# Mutating an antibody Fv against a bacterial DUF3828 domain-containing protein

The target, a DUF3828 domain-containing protein: MQTPESVVKDLYKHHDQDQSPFFQTRSRASVDTYFVRKLADLIWKDVVSHQDEVGAIGADPLYNAQDTDIKNRSFGKAAIQNGLATVTVSFENFGEKQKVQFLLRQEKERWKIENIKYADGSSLMGWLTAN

The starting Fv, with heavy chain (HC) and light chain (LC) each numbered sequentially: VH: EVQLVESGGGLIQPGGSLRLSCAASGLTLKNFSMHWVRQAPGKGLEWVSVLLLLGKTGYADSVKGRFTISRNNSKNTLYLQMNSLRAEDTAIYYCARTLFGAFASWGQGTLVTVSS VL: DIQMTQSPSSVSASVGDRVTITCRASQGISTYLAWYQQKPGKAPQLLIYAASKLQSGVPPRFSGSGSGTDFTLTITSLQPEDFASYYCQQQYSKIGTTFGGGTKVEIK

Predicted structure:
Amino acid sequence: MQTPESVVKDLYKHHDQDQSPFFQTRSRASVDTYFVRKLADLIWKDVVSHQDEVGAIGADPLYNAQDTDIKNRSFGKAAIQNGLATVTVSFENFGEKQKVQFLLRQEKERWKIENIKYADGSSLMGWLTAN
Amino acid sequence: EVQLVESGGGLIQPGGSLRLSCAASGLTLKNFSMHWVRQAPGKGLEWVSVLLLLGKTGYADSVKGRFTISRNNSKNTLYLQMNSLRAEDTAIYYCARTLFGAFASWGQGTLVTVSS
Amino acid sequence: DIQMTQSPSSVSASVGDRVTITCRASQGISTYLAWYQQKPGKAPQLLIYAASKLQSGVPPRFSGSGSGTDFTLTITSLQPEDFASYYCQQQYSKIGTTFGGGTKVEIK
């Protein structure tokens, strides 16, 4: 049975193997696997619009970083309220404790990521919609 | 204790190909943006290529279409495949690792000489 | 591409002198600028990042300043080991980062 935590864990597993949707060579279907339609559309638009330059995703969106030395990564239990699941991922990057918060909703009976929120107050949706 | 060691340079005729390697120790290459920078004899530094964190690549106009940057994660090694070499590609080639946007670690360089 | 104009191209100085090197970007680059030192036959070494932050192990006689388009590297009391070439680099572009033409600091 798919859980919100399992979606997030699977995304990190593939990401750490250079196989997540955030790598340039991934298909739109790969994006649709993890993200709700609204966020998937924005991610894909950014990828196809910025082939030869850095787009709106200017840092690693799973670690909110441009350089990584990741240790002690753990996944929190989902907290579900009004159909919104929140999963917190905790890790150290260069010895500093970090948290990344995933917001998920069901889309066609599957949990999918609606946004990724960072401790500095920014978010993946925010990066992709900023003008 | 970070070390970057380039190899694969040498003498080659115009139109030839070489593959440069940059073996890393003390860091995991895929966690950083990695660059190639070259320096022609007696000249300044010229940026050549980048492999960004999420796999996007970039090239200087002078090498675009001829050079390919890549990485083998299991060998922790960065590569520069150089095809259709020209005399103006003669240079010492350095690999460099980005930390906080700057090139904080450099290899010792490997010399590529392109001449008839 | 962002062009970096570095001056002077060379300077003759004595131990103890104050040396100032300037770098100008063809467009605003905020504080995304680094300085490198290169001794003959050696790879470059990072001195300053983010325009003004000293890399670990760099002596405090080195300082960087500036933002936008105009940047300065200052050596406040030149030492024998400081005779080298110096390069600025814009860090604004993640693809297509560029270097200044270099400044050779020579013994007078």

All structures and effects on binding described here are computed predictions, and none has been measured.

## CDR-H2 and the CDR3 loops

The first variant, HC L54G + G55T in CDR-H2, is computed to be strongly unfavorable relative to the starting design, which remains the incumbent. HC Leu54 packs against target Phe22, Phe23 and Asp60, while HC Gly55 grazes Phe23 and Gln24. The variant yields no reliable binding geometry. Removing a hydrophobic side chain from an aromatic patch could be responsible, as could crowding the loop with threonine.

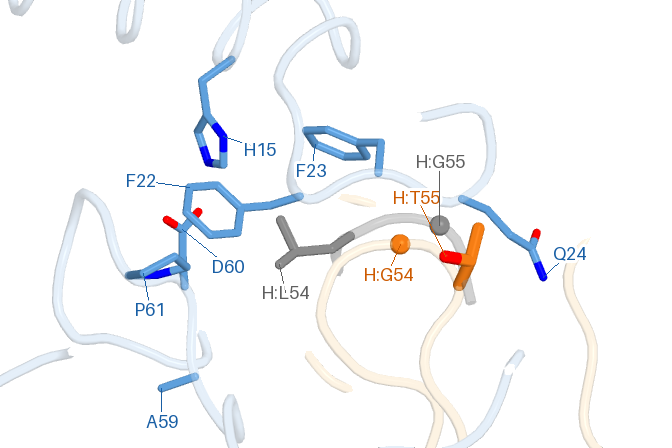
HC L54G + G55T near target Phe22, Phe23, Gln24 and Asp60, with old side chains in gray, new ones in orange and target residues in blue. These views use one predicted model apiece and draw its polar contacts as dashes; the text follows the consensus of the predictions, so the two can differ.

In CDR-L3, LC I95S is computed to be unfavorable. LC Ile95 only brushes target Asp52 and Glu53, whereas the serine rests against Val54. Other contacts disappear, including hydrogen bonds from HC Phe100 to target Asp67 and from LC Lys94 to the backbone of target Gly58. The bulkier isoleucine may help position the binder despite touching little itself.

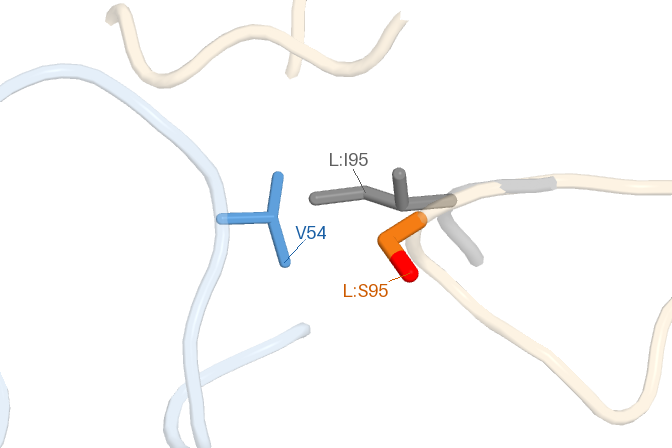
LC I95S beside target Val54, with the old binder overlaid on the new pose.

Pairing HC G55D in CDR-H2 with HC L99F in CDR-H3 is computed to be highly unfavorable. In the incumbent, HC Gly55 lies at the edge of target Phe23 and Gln24, and HC Leu99 packs on Asp67 and Phe94. The variant cannot be placed with confidence. Aspartate brings negative charge to an already acidic site and phenylalanine adds bulk, but this variant cannot separate their effects.

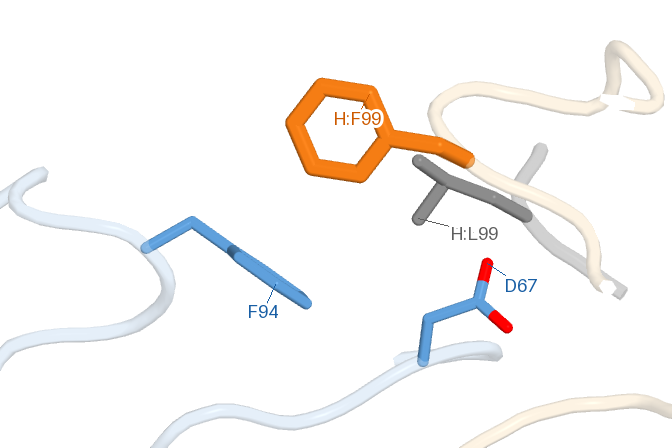
HC L99F beside target Asp67 and Phe94.

## Around target Asp67 and Phe94

Adding a hydroxyl in CDR-H1 with HC F32Y is computed to be unfavorable. Both rings pack on target Asp67 and Phe94, so the difference appears elsewhere. CDR-H2 gains contacts with target Gln51 and Asp52, but HC Lys30 loses its hydrogen bond to the Asp16 backbone, and framework HC Arg71 loses its salt bridge to Asp18. Accommodating the hydroxyl may disturb that side of the interface.

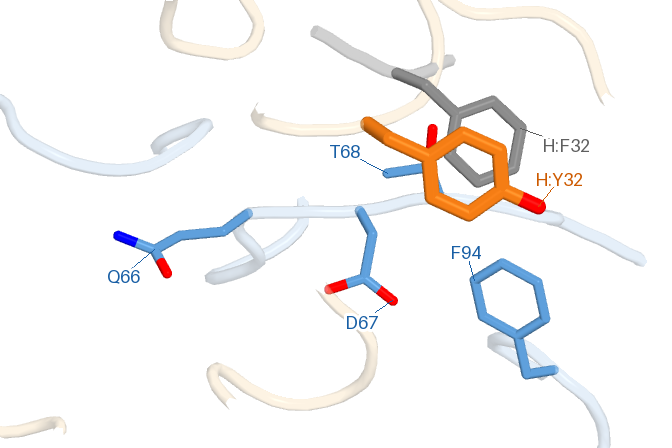
HC F32Y with target Gln66, Asp67, Thr68 and Phe94.

On its own, HC L99F in CDR-H3 is computed to be unfavorable, though less so than with G55D. Leucine reaches both target Asp67 and Phe94, while phenylalanine keeps only Phe94, and the binder shifts. HC Ser33 gains contacts with target Gln66, but HC Lys30 and Asn31 lose contacts with Asp16 and Thr68. The ring probably fits poorly here, and the milder result suggests that G55D added harm of its own.

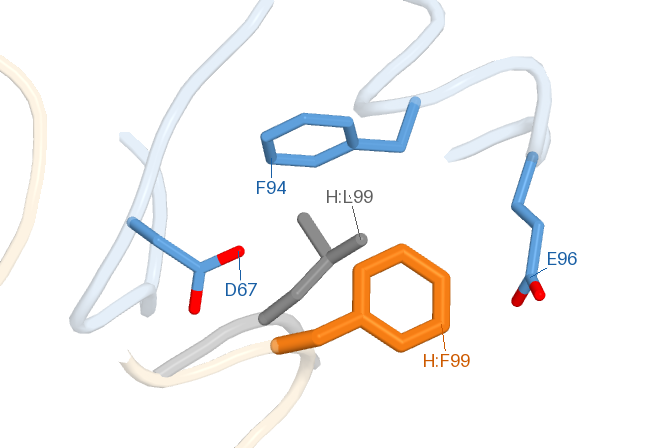
HC L99F near target Asp67, Phe94 and Glu96, with the old binder overlaid on the new pose.

The neighboring CDR-H3 mutation, HC T98P, is computed to be unfavorable. Threonine and proline alike make only glancing contact with target Asp67. Despite some new contacts elsewhere, hydrogen bonds from HC Lys30 to target Asp16 and from HC Asn31 to Thr68 are lost, along with the packing of HC Leu53 on Asp60. Proline restricts the backbone, so an altered loop shape is a plausible cause.

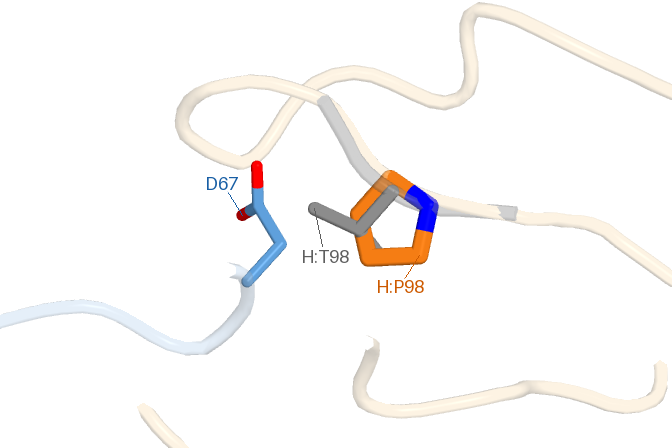
HC T98P beside target Asp67, with the old binder overlaid on the new pose.

For HC F32I + K56R, spanning CDR-H1 and CDR-H2, the computed effect is unfavorable, so the starting design is still the incumbent. Isoleucine keeps the contact of HC Phe32 with target Asp67 but misses Phe94. HC Lys56 packs on target Glu53 and hydrogen-bonds to the backbones of His50 and Glu53, whereas arginine simply lies against Val54. Either loss could matter, and preserving a positive charge does not preserve its contacts.

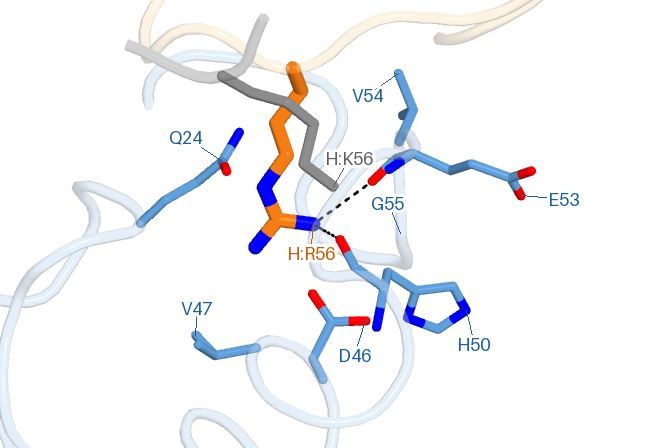
HC K56R among target His50, Glu53 and Val54.

## CDR-H1 and the surrounding loops

HC S33R + L53T, in CDR-H1 and CDR-H2 respectively, is computed to be favorable and becomes the incumbent. HC Ser33 hardly reaches target Asp67. The arginine forms a salt bridge with it, adds a hydrogen bond through its own backbone and packs on Gln66. Meanwhile, threonine largely gives up the packing of HC Leu53 on target Asp60 and Gln66, and HC Thr57 gains a backbone hydrogen bond with Asp52. A long cation suits this acidic loop, although neither mutation can be credited alone.

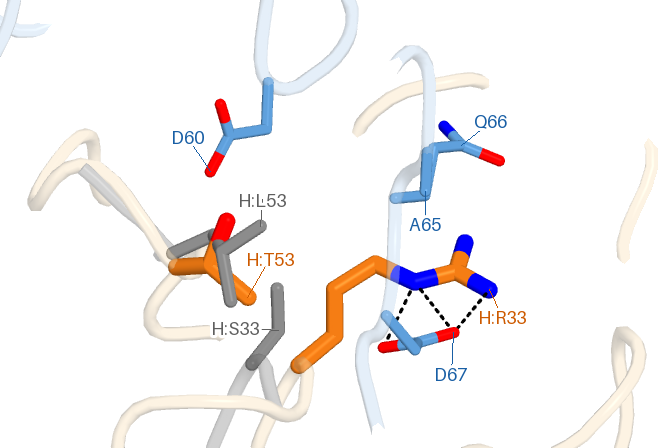
HC S33R + L53T with target Asp60, Gln66 and Asp67.

Against this new incumbent, HC F32G + L99T in CDR-H1 and CDR-H3 is computed to be very unfavorable. HC Phe32 and Leu99 both pack on target Phe94, and the phenylalanine also covers Asp67. Their smaller replacements make only faint contact, and the salt bridge from HC Arg33 to target Asp67 disappears. Together, the mutations likely strip away much of the hydrophobic packing around Phe94.

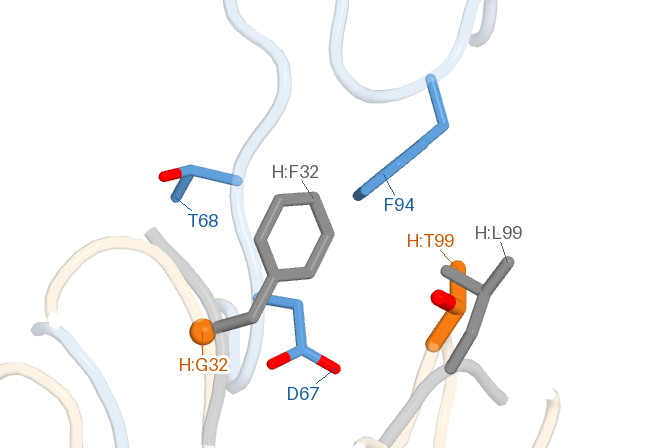
HC F32G + L99T facing target Asp67, Thr68 and Phe94.

Back in CDR-L3, LC I95M is computed to be roughly neutral and is not carried forward. LC Ile95 now packs on target Val54, and methionine keeps that contact while extending to Glu53. However, CDR-H2 loses hydrogen bonds to target Gln24, Gln51 and Asp52, perhaps canceling any benefit. Taken with the serine result, this suggests that a sizable nonpolar side chain matters more than its exact shape.

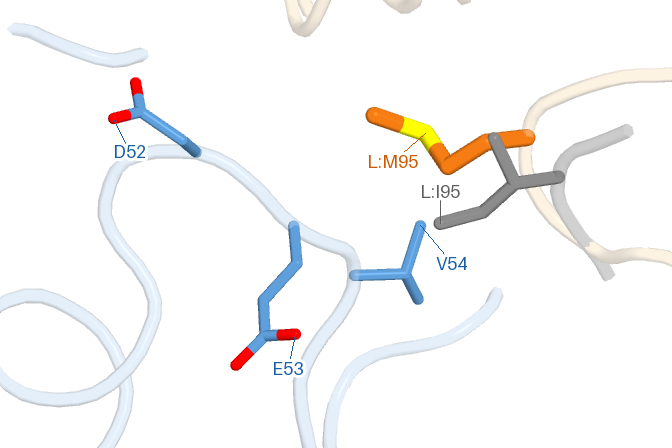
LC I95M with target Asp52, Glu53 and Val54.

The computed effect of HC F32D in CDR-H1 is severely unfavorable. Where phenylalanine packs on target Asp67 and Phe94, aspartate leaves no dependable model of the complex. It probably both removes aromatic packing and sets one negative charge against another at Asp67.

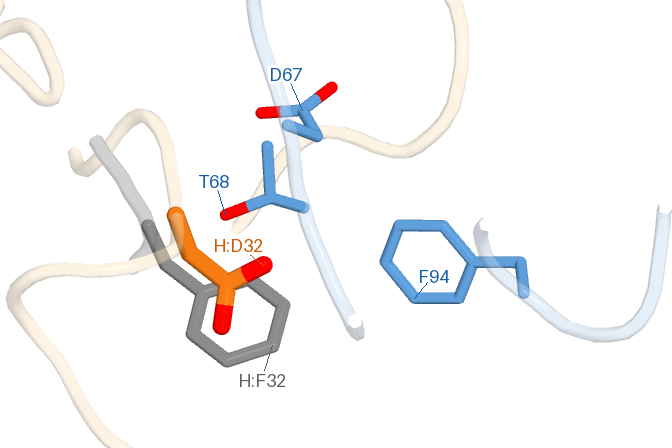
HC F32D near target Asp67, Thr68 and Phe94.

One position earlier in CDR-H1, HC N31K is computed to make little difference, and the incumbent stays. Asparagine and lysine form the same backbone-to-backbone hydrogen bond with target Thr68. That bond needs no particular side chain, which may explain the tolerance.

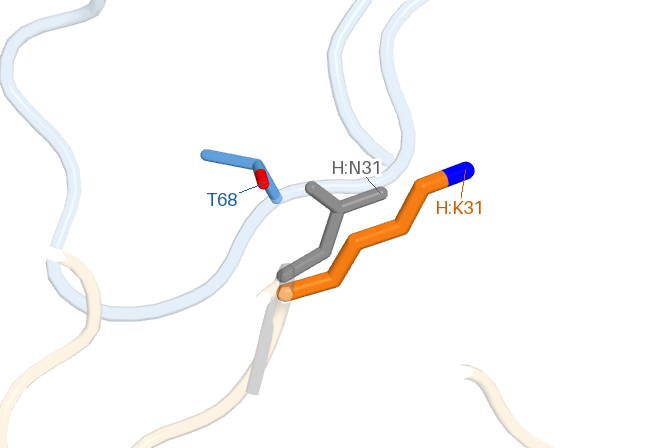
HC N31K beside target Thr68.

The variant HC R33I + K56G, in CDR-H1 and CDR-H2, is computed to be markedly unfavorable. Isoleucine retains the packing on target Gln66 and the backbone hydrogen bond to Asp67, but cannot form the salt bridge of HC Arg33. Glycine forfeits the hydrogen bond from HC Lys56 to the target Gln51 backbone and its packing along Asp52, Glu53 and Val54. Removing long, positive side chains from acidic surroundings is a likely cause, though each mutation's share is unknown.

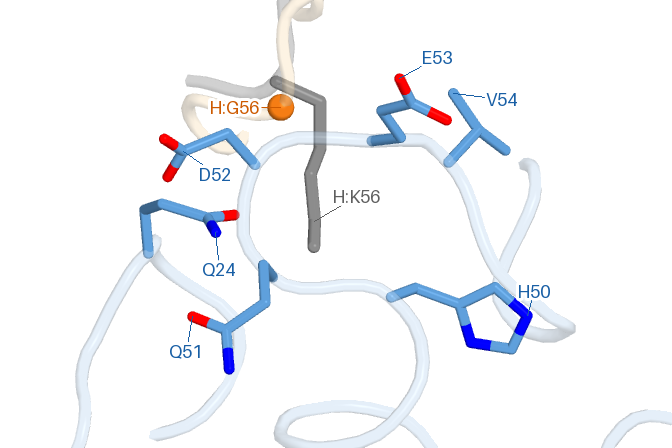
HC K56G alongside target Gln51, Asp52, Glu53 and Val54.

## CDR-H2 against target Phe23 and Val54

In CDR-H2, HC L54I is computed to be strongly favorable, and it joins S33R + L53T in the incumbent. Leucine and isoleucine both pack on target Phe23 and Asp60. Nearby, HC Arg33 trades its Asp67 salt bridge for a hydrogen bond to the backbone of target Gly58. These contacts do not explain so large a gain. Isoleucine branches closer to the backbone, which might improve the fit or steady the loop.

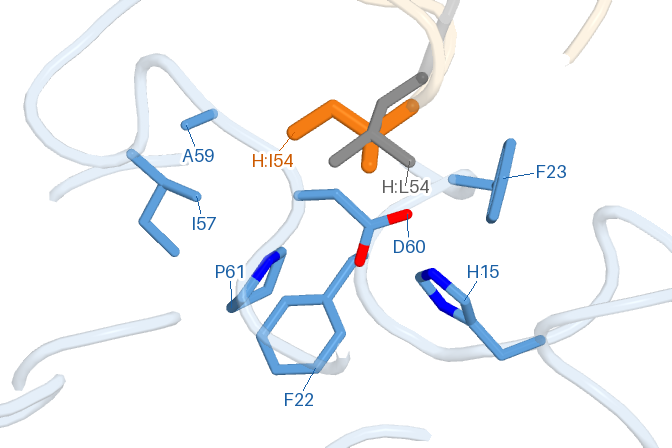
HC L54I among target Phe22, Phe23, Ile57 and Asp60.

Shortening that side chain with HC I54V is computed to be unfavorable, so isoleucine stays. Valine still packs on target Phe23 and Asp60, although LC Lys94 loses a hydrogen bond to the backbone of target Gly55. Valine shares the branching of isoleucine and leucine shares its size, so the site seems to prefer both features together.

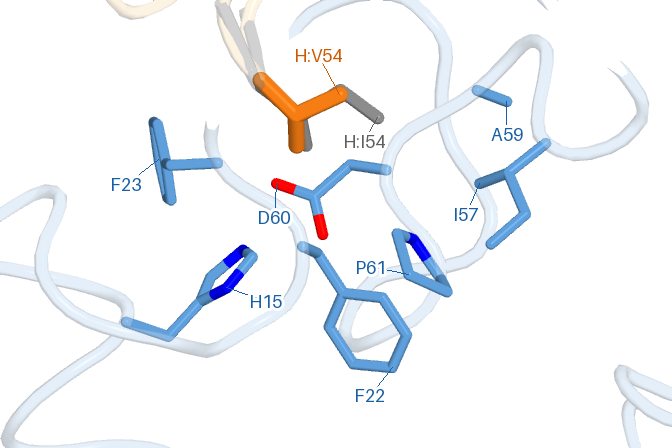
HC I54V among target Phe22, Phe23, Ile57 and Asp60.

In the same loop, HC L52N + T53Y is computed to be heavily unfavorable. HC Leu52 packs on target Val54 and Gly58, whereas asparagine scarcely touches Val54. Tyrosine packs on target Asp60 and Gln66, which HC Thr53 only skims, yet hydrogen bonds from HC Arg33 and LC Lys94 to the target backbone are lost. The cause could be lost hydrophobic contact, crowding by the ring or both.

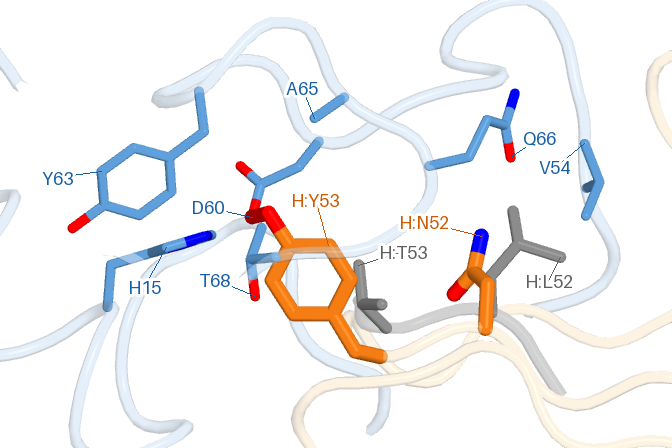
HC L52N + T53Y with target Val54, Asp60 and Gln66.

HC G58K, also in CDR-H2, is computed to be favorable and is carried forward. The glycine has no consistent contact with the target, while lysine packs on Val54. HC Arg33 regains its salt bridge to target Asp67 as it and LC Lys94 give up hydrogen bonds to the backbones of target Gly58 and Gly55, respectively. Lysine's hydrocarbon stem plausibly helps cover the valine. Its charge may also suit this acidic loop, although it forms no salt bridge.

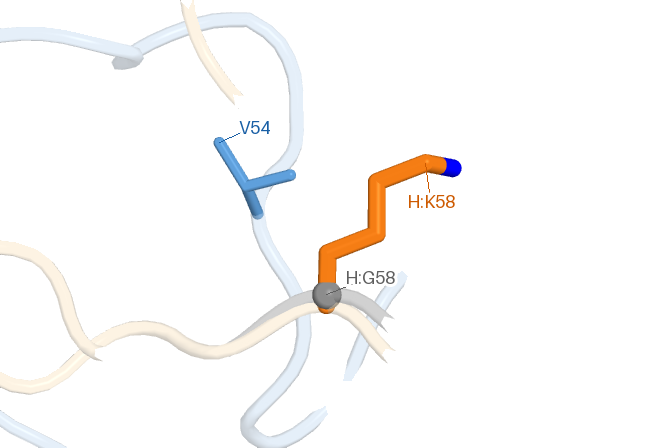
HC G58K beside target Val54.

## What this target wants from a binder

The best design carries HC S33R + L53T + L54I + G58K. It is computed to be far more favorable than the start, with a confidently modeled interface.

Its sequences are: VH: EVQLVESGGGLIQPGGSLRLSCAASGLTLKNFRMHWVRQAPGKGLEWVSVLLTIGKTKYADSVKGRFTISRNNSKNTLYLQMNSLRAEDTAIYYCARTLFGAFASWGQGTLVTVSS VL: DIQMTQSPSSVSASVGDRVTITCRASQGISTYLAWYQQKPGKAPQLLIYAASKLQSGVPPRFSGSGSGTDFTLTITSLQPEDFASYYCQQQYSKIGTTFGGGTKVEIK

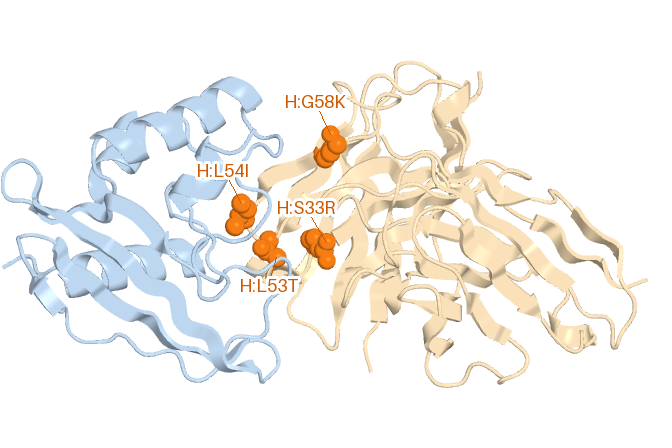
The final complex, with the target in pale blue, the binder in pale orange and side chains that differ from the start as orange spheres.

The predictions favor an interface carried mainly by the heavy chain, with closely fitted nonpolar side chains. Isoleucine at HC 54, against target Phe23 and Asp60, gives the largest gain. Target Phe94 is covered by HC Phe32, Leu99 and Phe100, and even modest enlargement at HC 32 or 99 is computed to be unfavorable. Target Val54 is surrounded by HC Leu52, the stems of HC Lys56 and Lys58, and LC Ile95, where methionine serves about equally well.

Around these patches, the predictions favor positive side chains facing the acidic surface. HC Arg33, introduced together with the small HC Thr53, engages target Gln66 and Asp67, while HC Lys30 and Arg71 pair with Asp18. Backbone hydrogen bonds from HC Asn31 to target Thr68 and from HC Thr57 to Asp52 and Val54 add further support.

The predictions argue against aspartate at HC 32, proline at HC 98, valine at HC 54 and serine at LC 95. Replacing HC Gly55, Lys56 or Leu52 also looks risky, though those positions were changed only alongside others.